Nanobody variants against a VOC domain-containing protein

The target is a VOC domain-containing protein from the Terrabacteria group, possibly a single domain of it. The site spans several strands and their neighboring loops.

Target sequence: MTTPYPKTPIKNLVGGVFVPVRNLEKAKQWYKNIFGLEGGEEYFGHIFVVPMEGTAGLVLDTMPQWRKENGDIPTYQAPSIQFLTRNIQASYQFMKENNVELVTEIQDDYYFVFKDLDGNLLMICKSND

Starting nanobody: EVQLVESGGGLVQPGRSLTLSCAASGFLVSLEIMTWYRQAPGKQRELVAFIWKEIPGYADSVKGRFTISRDNAKNSIYLQMNSLRPEDTALYYCAAKSVRAIGGKERKTYWGQGTQVTVSS

Structure prediction before any mutation:
Amino acid sequence: MTTPYPKTPIKNLVGGVFVPVRNLEKAKQWYKNIFGLEGGEEYFGHIFVVPMEGTAGLVLDTMPQWRKENGDIPTYQAPSIQFLTRNIQASYQFMKENNVELVTEIQDDYYFVFKDLDGNLLMICKSND
Amino acid sequence: EVQLVESGGGLVQPGRSLTLSCAASGFLVSLEIMTWYRQAPGKQRELVAFIWKEIPGYADSVKGRFTISRDNAKNSIYLQMNSLRPEDTALYYCAAKSVRAIGGKERKTYWGQGTQVTVSS
């Protein structure tokens, strides 16, 4: 991105998104089950690299430096990440069948909000392919 | 054929810098988790840094001193090592870990032969 002033050293690129989780092993298994993922890697005792496609990286992180004194983790309290689907109705039904906490019904034949294992608010959104 | 070739190691004095390179063939570095590991004599191999997409990660012992990077056009990754210390002395390995499932196939880790870094006065 170019500005009329000195060029920013910050790239015009989202590098990654970190999802706070309480227990790395449980969250890893939940994400692998819900998204049908194979692989991924844990590093440094607190992060799991989620093997999804796309340019930006997705990381589950126990966030040891950002926890409250009682150990609580700052989960997303508003929908923050949209995951794409080819079929929004089938995705909604899949989530119900897998006992995922659904926060909304399907909105505008386009998206719905759910909670992951730790209560992060996330979206499934219809894609145009 | 998957191949990883490390280079750039050597003997350096404490406080100096080195850049390690890892050229890959047989796969695209942009599609894999790429890592640097090191192994000192008599020690277990340890993770130094990884890069996935645009997300790097570092072992605590090297944070602030080492930087991992990737050049997709050259199909290579690098490790910039600054403020080197005697305890950084090790054989440094480049590794690639397949993260994509292809028909349910298991992930495989590919390793280079390593490049020696020796930090000594």

All structures and outcomes here are computed predictions, untested by experiment. Numbering runs sequentially along each chain, not by an antibody scheme. Each mutant is built on and compared with the reference, the best design so far.

Mutant 1. Changes: A101H and R107L, in CDR3. Predicted verdict: neutral for binding. His101 loses alanine's contact with target Glu38. Leu107 still rests on target Gly39 but cannot make arginine's salt bridge to Glu41 or its hydrogen bond to the Gly40 backbone. These links appear dispensable in this pairing, and the start remains the reference.

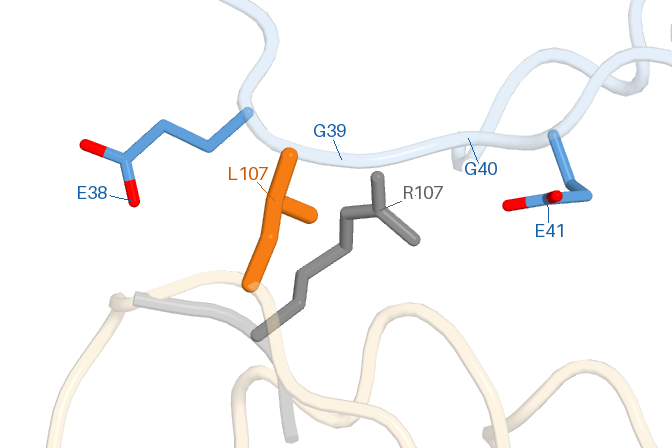
R107L beside target Glu38 to Glu41, with the old side chain gray, the new one orange and target residues blue. Each close-up shows one of several predicted models, with close polar atoms joined by dashes; only those that persist from model to model count as bonds in the text.

In the G57A mutant, the modelled interaction with the target is greatly strengthened. This CDR2 glycine only grazes target Phe44, whereas alanine sets a methyl group against it, probably burying more nonpolar surface. In CDR3, Val99 and Ala101 gain backbone-to-backbone hydrogen bonds with target Gly40 and Glu38, although binder Lys53 and Glu54 shed some packing. G57A is carried forward.

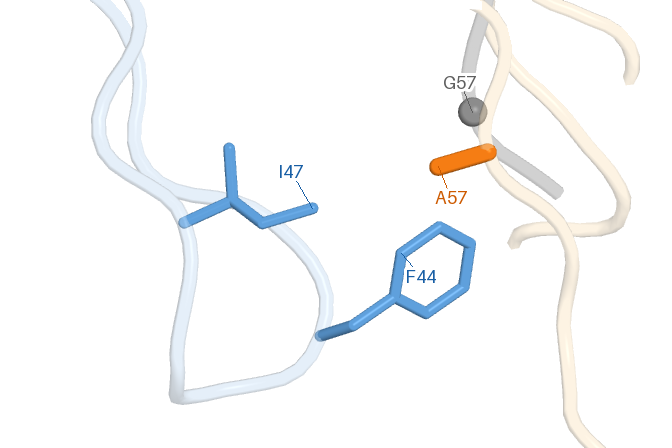
G57A with target Phe44 and Ile47.

If K53A, Y58I and R107T are engineered into the binder, the target is expected to find it a far looser partner. No reliable complex emerges. In the reference, CDR2 Lys53 hydrogen-bonds to the backbone of target Gly54, binder Tyr58 brushes target Phe44, and binder Arg107 pairs with target Glu41. Since the first mutant tolerates losing Arg107, the lysine is a plausible but unproven cause.

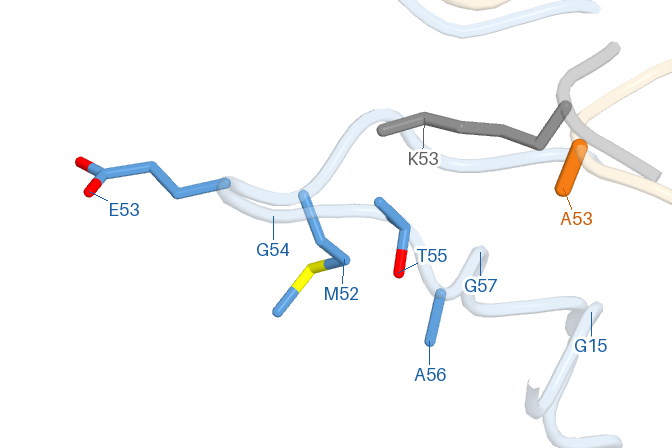
K53A with target Gly15 and Met52 to Gly57.

Mutant 4. Changes: E32M and R100Y. Predicted verdict: neutral for binding. CDR1 position 32 makes no lasting contact either way. In CDR3, Arg100 forms a salt bridge with target Glu53, while tyrosine lies against target Pro51, so new packing may offset the lost charge pair. Neither change is kept.

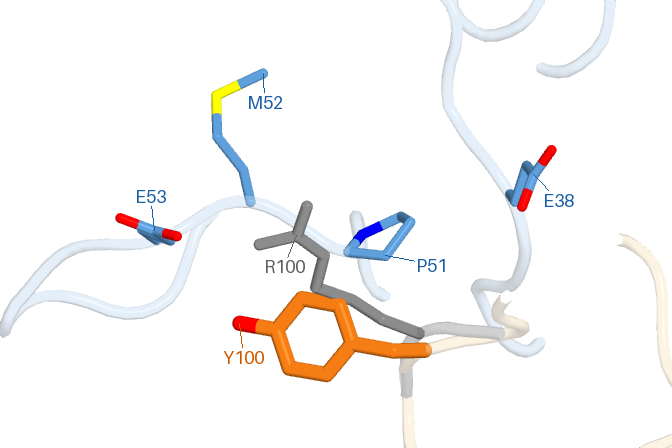
R100Y with target Glu38, Pro51, Met52 and Glu53.

In the mutant carrying V99H and R100V, the predicted interaction is severely weakened, with no dependable binding pose. Binder Val99 normally sits against target Pro51 and pairs its backbone with Gly40, and binder Arg100 reaches target Glu53. A larger, polar histidine may fit poorly, and valine cannot form the salt bridge, but the two effects are not separated.

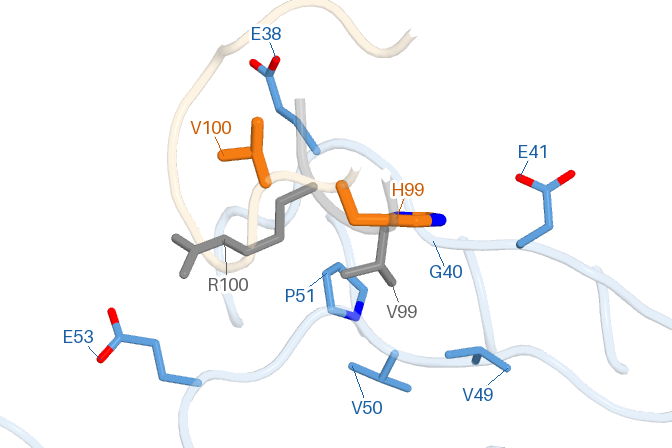
V99H and R100V near target Gly40, Pro51 and Glu53.

With F50L, A57G and R107Y, the binder is expected to be a much looser partner. CDR2 Phe50 covers target Tyr43, Phe44, Ile47 and Val49, but leucine reaches only the aromatic pair. Restoring binder Gly57 gives up its packing on Phe44, and the backbone pairing of binder Val99 and Ala101 disappears. Tyr107 trades the salt bridge for further hydrogen bonds to the target's Glu38 and Gly39 backbone, which evidently do not compensate.

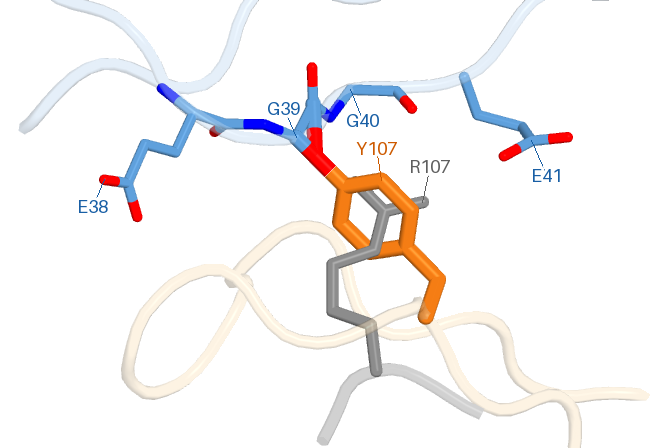
R107Y with target Glu38 to Glu41.

Mutant 7. Change: K53Y. Predicted verdict: strongly destabilizing for binding. The binder can no longer be placed with confidence. Slender, flexible lysine bonds to the backbone of target Gly54 and lies against target Gly57, an arrangement that a bulky ring probably cannot reproduce.

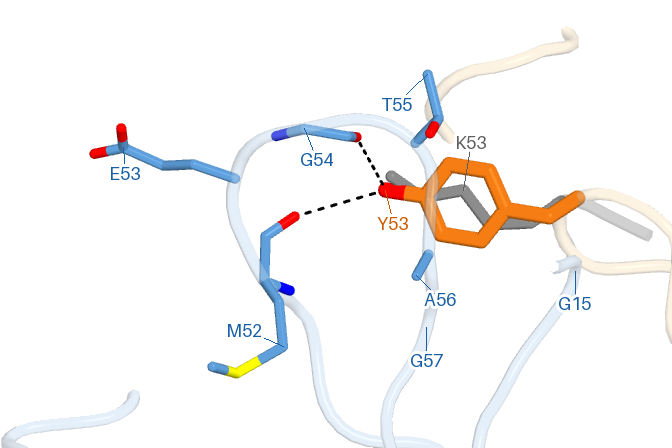
K53Y with target Gly15 and Met52 to Gly57.

In the mutant with P56A and I102P, the computed interaction is strengthened. CDR2 position 56 has no stable contact before or after, and CDR3 Pro102 merely skims target Glu38, where isoleucine makes no lasting contact. Binder Lys53 gains a hydrogen bond to the backbone of target Met52. Moving prolines alters backbone freedom, so the benefit may come from loop shape. Both changes join the reference.

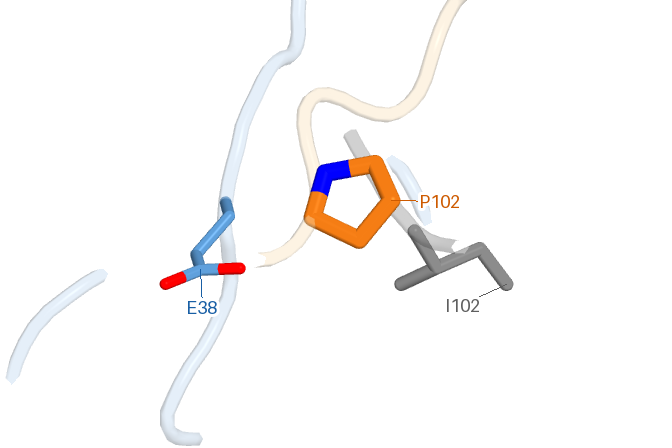
I102P with target Glu38.

If L28T, Y58H and R100H are introduced, the target is predicted to find the binder a tighter partner. His100 exchanges the salt bridge to target Glu53 for packing on Pro51 and Met52 and a hydrogen bond to the Pro51 backbone. Binder Trp52 also gains contact with target Gly57. CDR1 position 28 stays off the interface and position 58 still only brushes target Phe44, making His100 the likeliest contributor, though it is not tested alone. All three are kept.

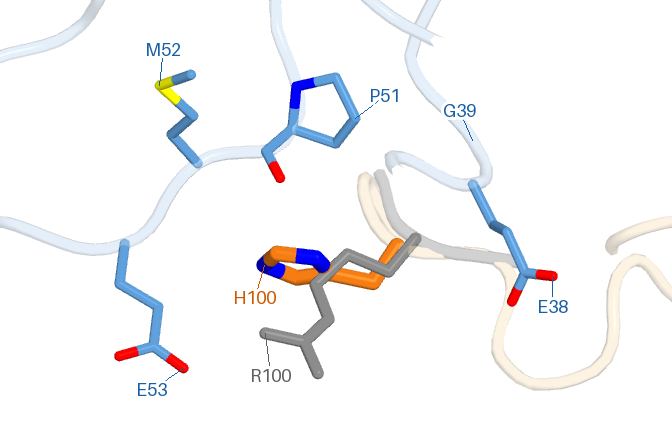
R100H near target Pro51, Met52 and Glu53.

Mutant 10. Change: I55L, in CDR2. Predicted verdict: strongly destabilizing for binding. Both isomers touch target Gly16, Phe18, Gly57 and Val59. However, binder Trp52 loses target Gly57 and His100 loses its hydrogen bond, while Lys53 gains contacts along target Glu53 to Thr55. Leucine's different branching may shift how the binder sits on the strands.

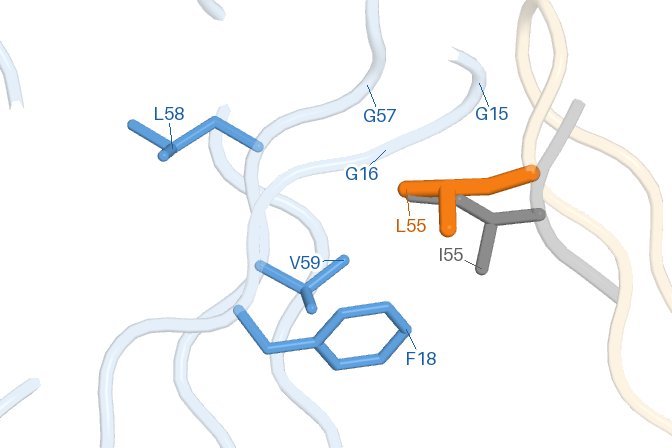
I55L near target Gly16, Phe18, Gly57 and Val59.

In the K97N mutant, the modelled interaction is greatly weakened. CDR3 Lys97 forms a salt bridge with target Glu41, whereas the shorter, neutral asparagine holds no steady contact. Binder His100, Ala101 and Arg107 also lose contacts, suggesting that this charge pair anchors the loop.

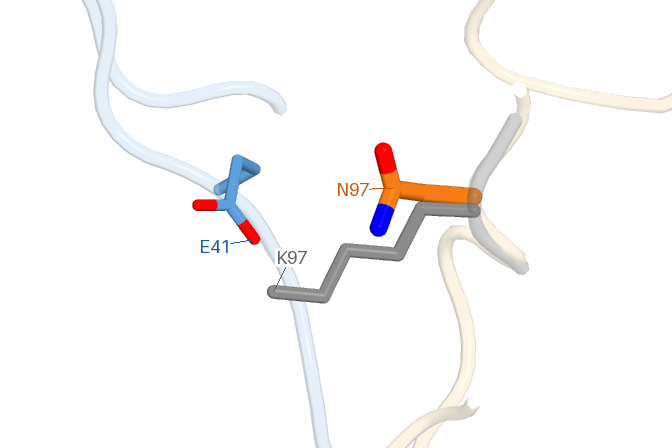
K97N with target Glu41.

Adding A59R, V99T and G104P is expected to make a far looser partner. Binder Arg59 retains alanine's contact with target Phe44. Thr99, shaped like valine but polar, slips away from target Pro51 and loses the backbone bond to Gly40. Pro104, which has no amide hydrogen, loses glycine's backbone bond to target Glu38. Binder His100 and Ala101 lose hydrogen bonds too, so CDR3 seems unseated despite a new salt bridge from Arg107 to target Glu38.

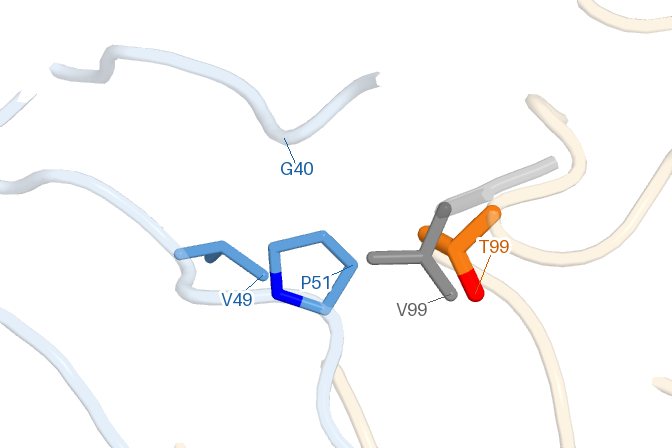
V99T with target Gly40, Val49 and Pro51.

Mutant 13. Changes: F50I and A101D. Predicted verdict: destabilizing for binding. Like leucine, Ile50 fails to reach target Ile47 and Val49. Asp101 swaps backbone pairing with target Glu38 for a bond to Gly39 and brings negative charge to an acidic stretch. Binder His100 and Gly103 also lose hydrogen bonds. Either change could be responsible.

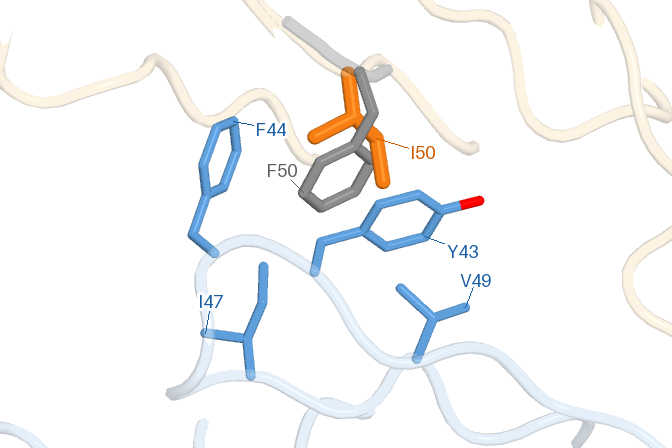
F50I with target Tyr43, Phe44, Ile47 and Val49.

In the mutant combining T35R, H58A and P102R, the predicted interaction is much weaker. CDR1 position 35 still meets target Tyr43, and positions 58 and 102 still graze target Phe44 and Glu38, so the contacts do not explain the drop. Crowding by arginine in threonine's small space is one possibility.

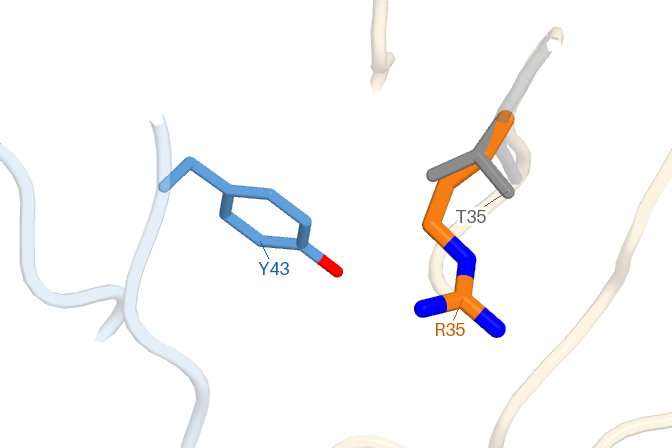
T35R with target Tyr43.

If I55V and A101V are built in, the target is expected to find the binder a looser partner. Val55, a carbon smaller than isoleucine, holds target Gly57 and Val59 but loses Gly16 and Phe18. Val101 preserves the backbone bond to target Glu38 and adds contact with Gly39, so position 55 is the more likely cause.

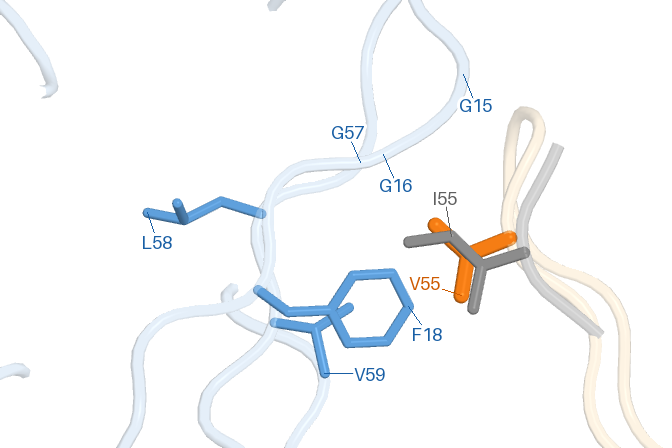
I55V near target Gly16, Phe18, Gly57 and Val59.

Mutant 16. Changes: F50D, A101I and R107H. Predicted verdict: strongly destabilizing for binding. No trustworthy pose is obtained. Aspartate would put a charge on the hydrophobic patch that binder Phe50 covers, probably at high cost. Isoleucine would add bulk beside target Glu38, and histidine is unlikely to preserve arginine's salt bridge with target Glu41.

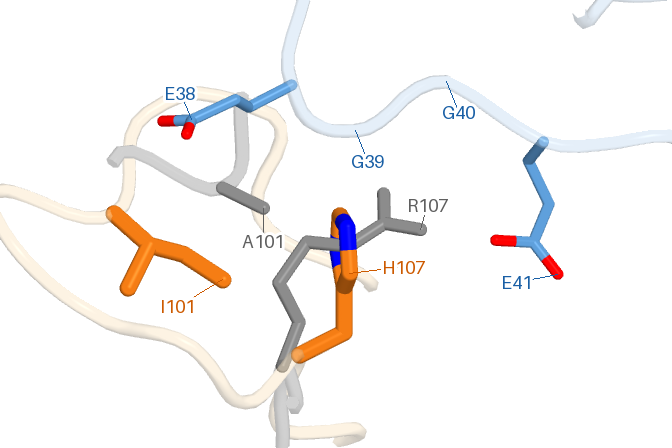
R107H and A101I laid onto the reference pose, with target Glu38 to Glu41.

The best design is mutant 9, which carries L28T, P56A, G57A, Y58H, R100H and I102P. It is predicted to bind far better than the start, with a confidently modelled interface.

Final sequence: EVQLVESGGGLVQPGRSLTLSCAASGFTVSLEIMTWYRQAPGKQRELVAFIWKEIAAHADSVKGRFTISRDNAKNSIYLQMNSLRPEDTALYYCAAKSVHAPGGKERKTYWGQGTQVTVSS

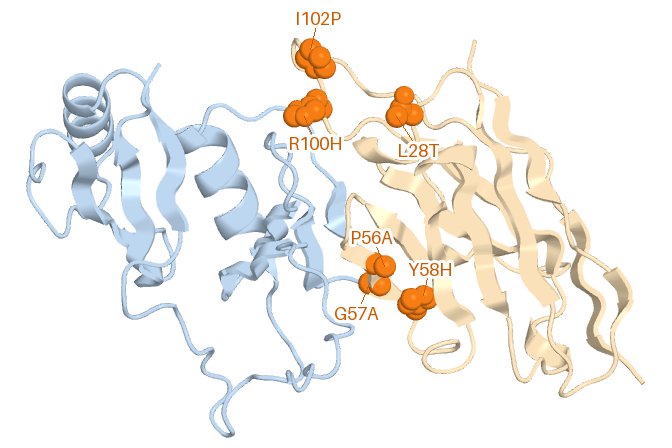
The whole final complex, with the target pale blue, the binder pale orange and side chains that differ from the start as orange spheres.

The predictions favor close nonpolar cover of target Tyr43, Phe44, Ile47 and Val49. The binder supplies this with an aromatic Phe50 and a small Ala57, supported by Ile33, Thr35, Leu47, Trp52 and Ala59. Single changes give the clearest guidance: alanine over glycine at 57, isoleucine over leucine at 55, a slender lysine at 53 to bond with the target backbone, and a positive lysine at 97 to pair with target Glu41.

Evidence from combined changes is less direct, but favors a CDR3 whose backbone bonds to target Glu38 and Gly40, with nonpolar Val99, hydrogen-bonding His100, Pro102 and Gly104. The salt bridges from binder positions 100 and 107 appear replaceable. The predictions argue against smaller or charged residues at 50, a bulky ring at 53, a reshaped side chain at 55 and loss of the lysine at 97, and more tentatively against polar residues at 99 or arginine at 35.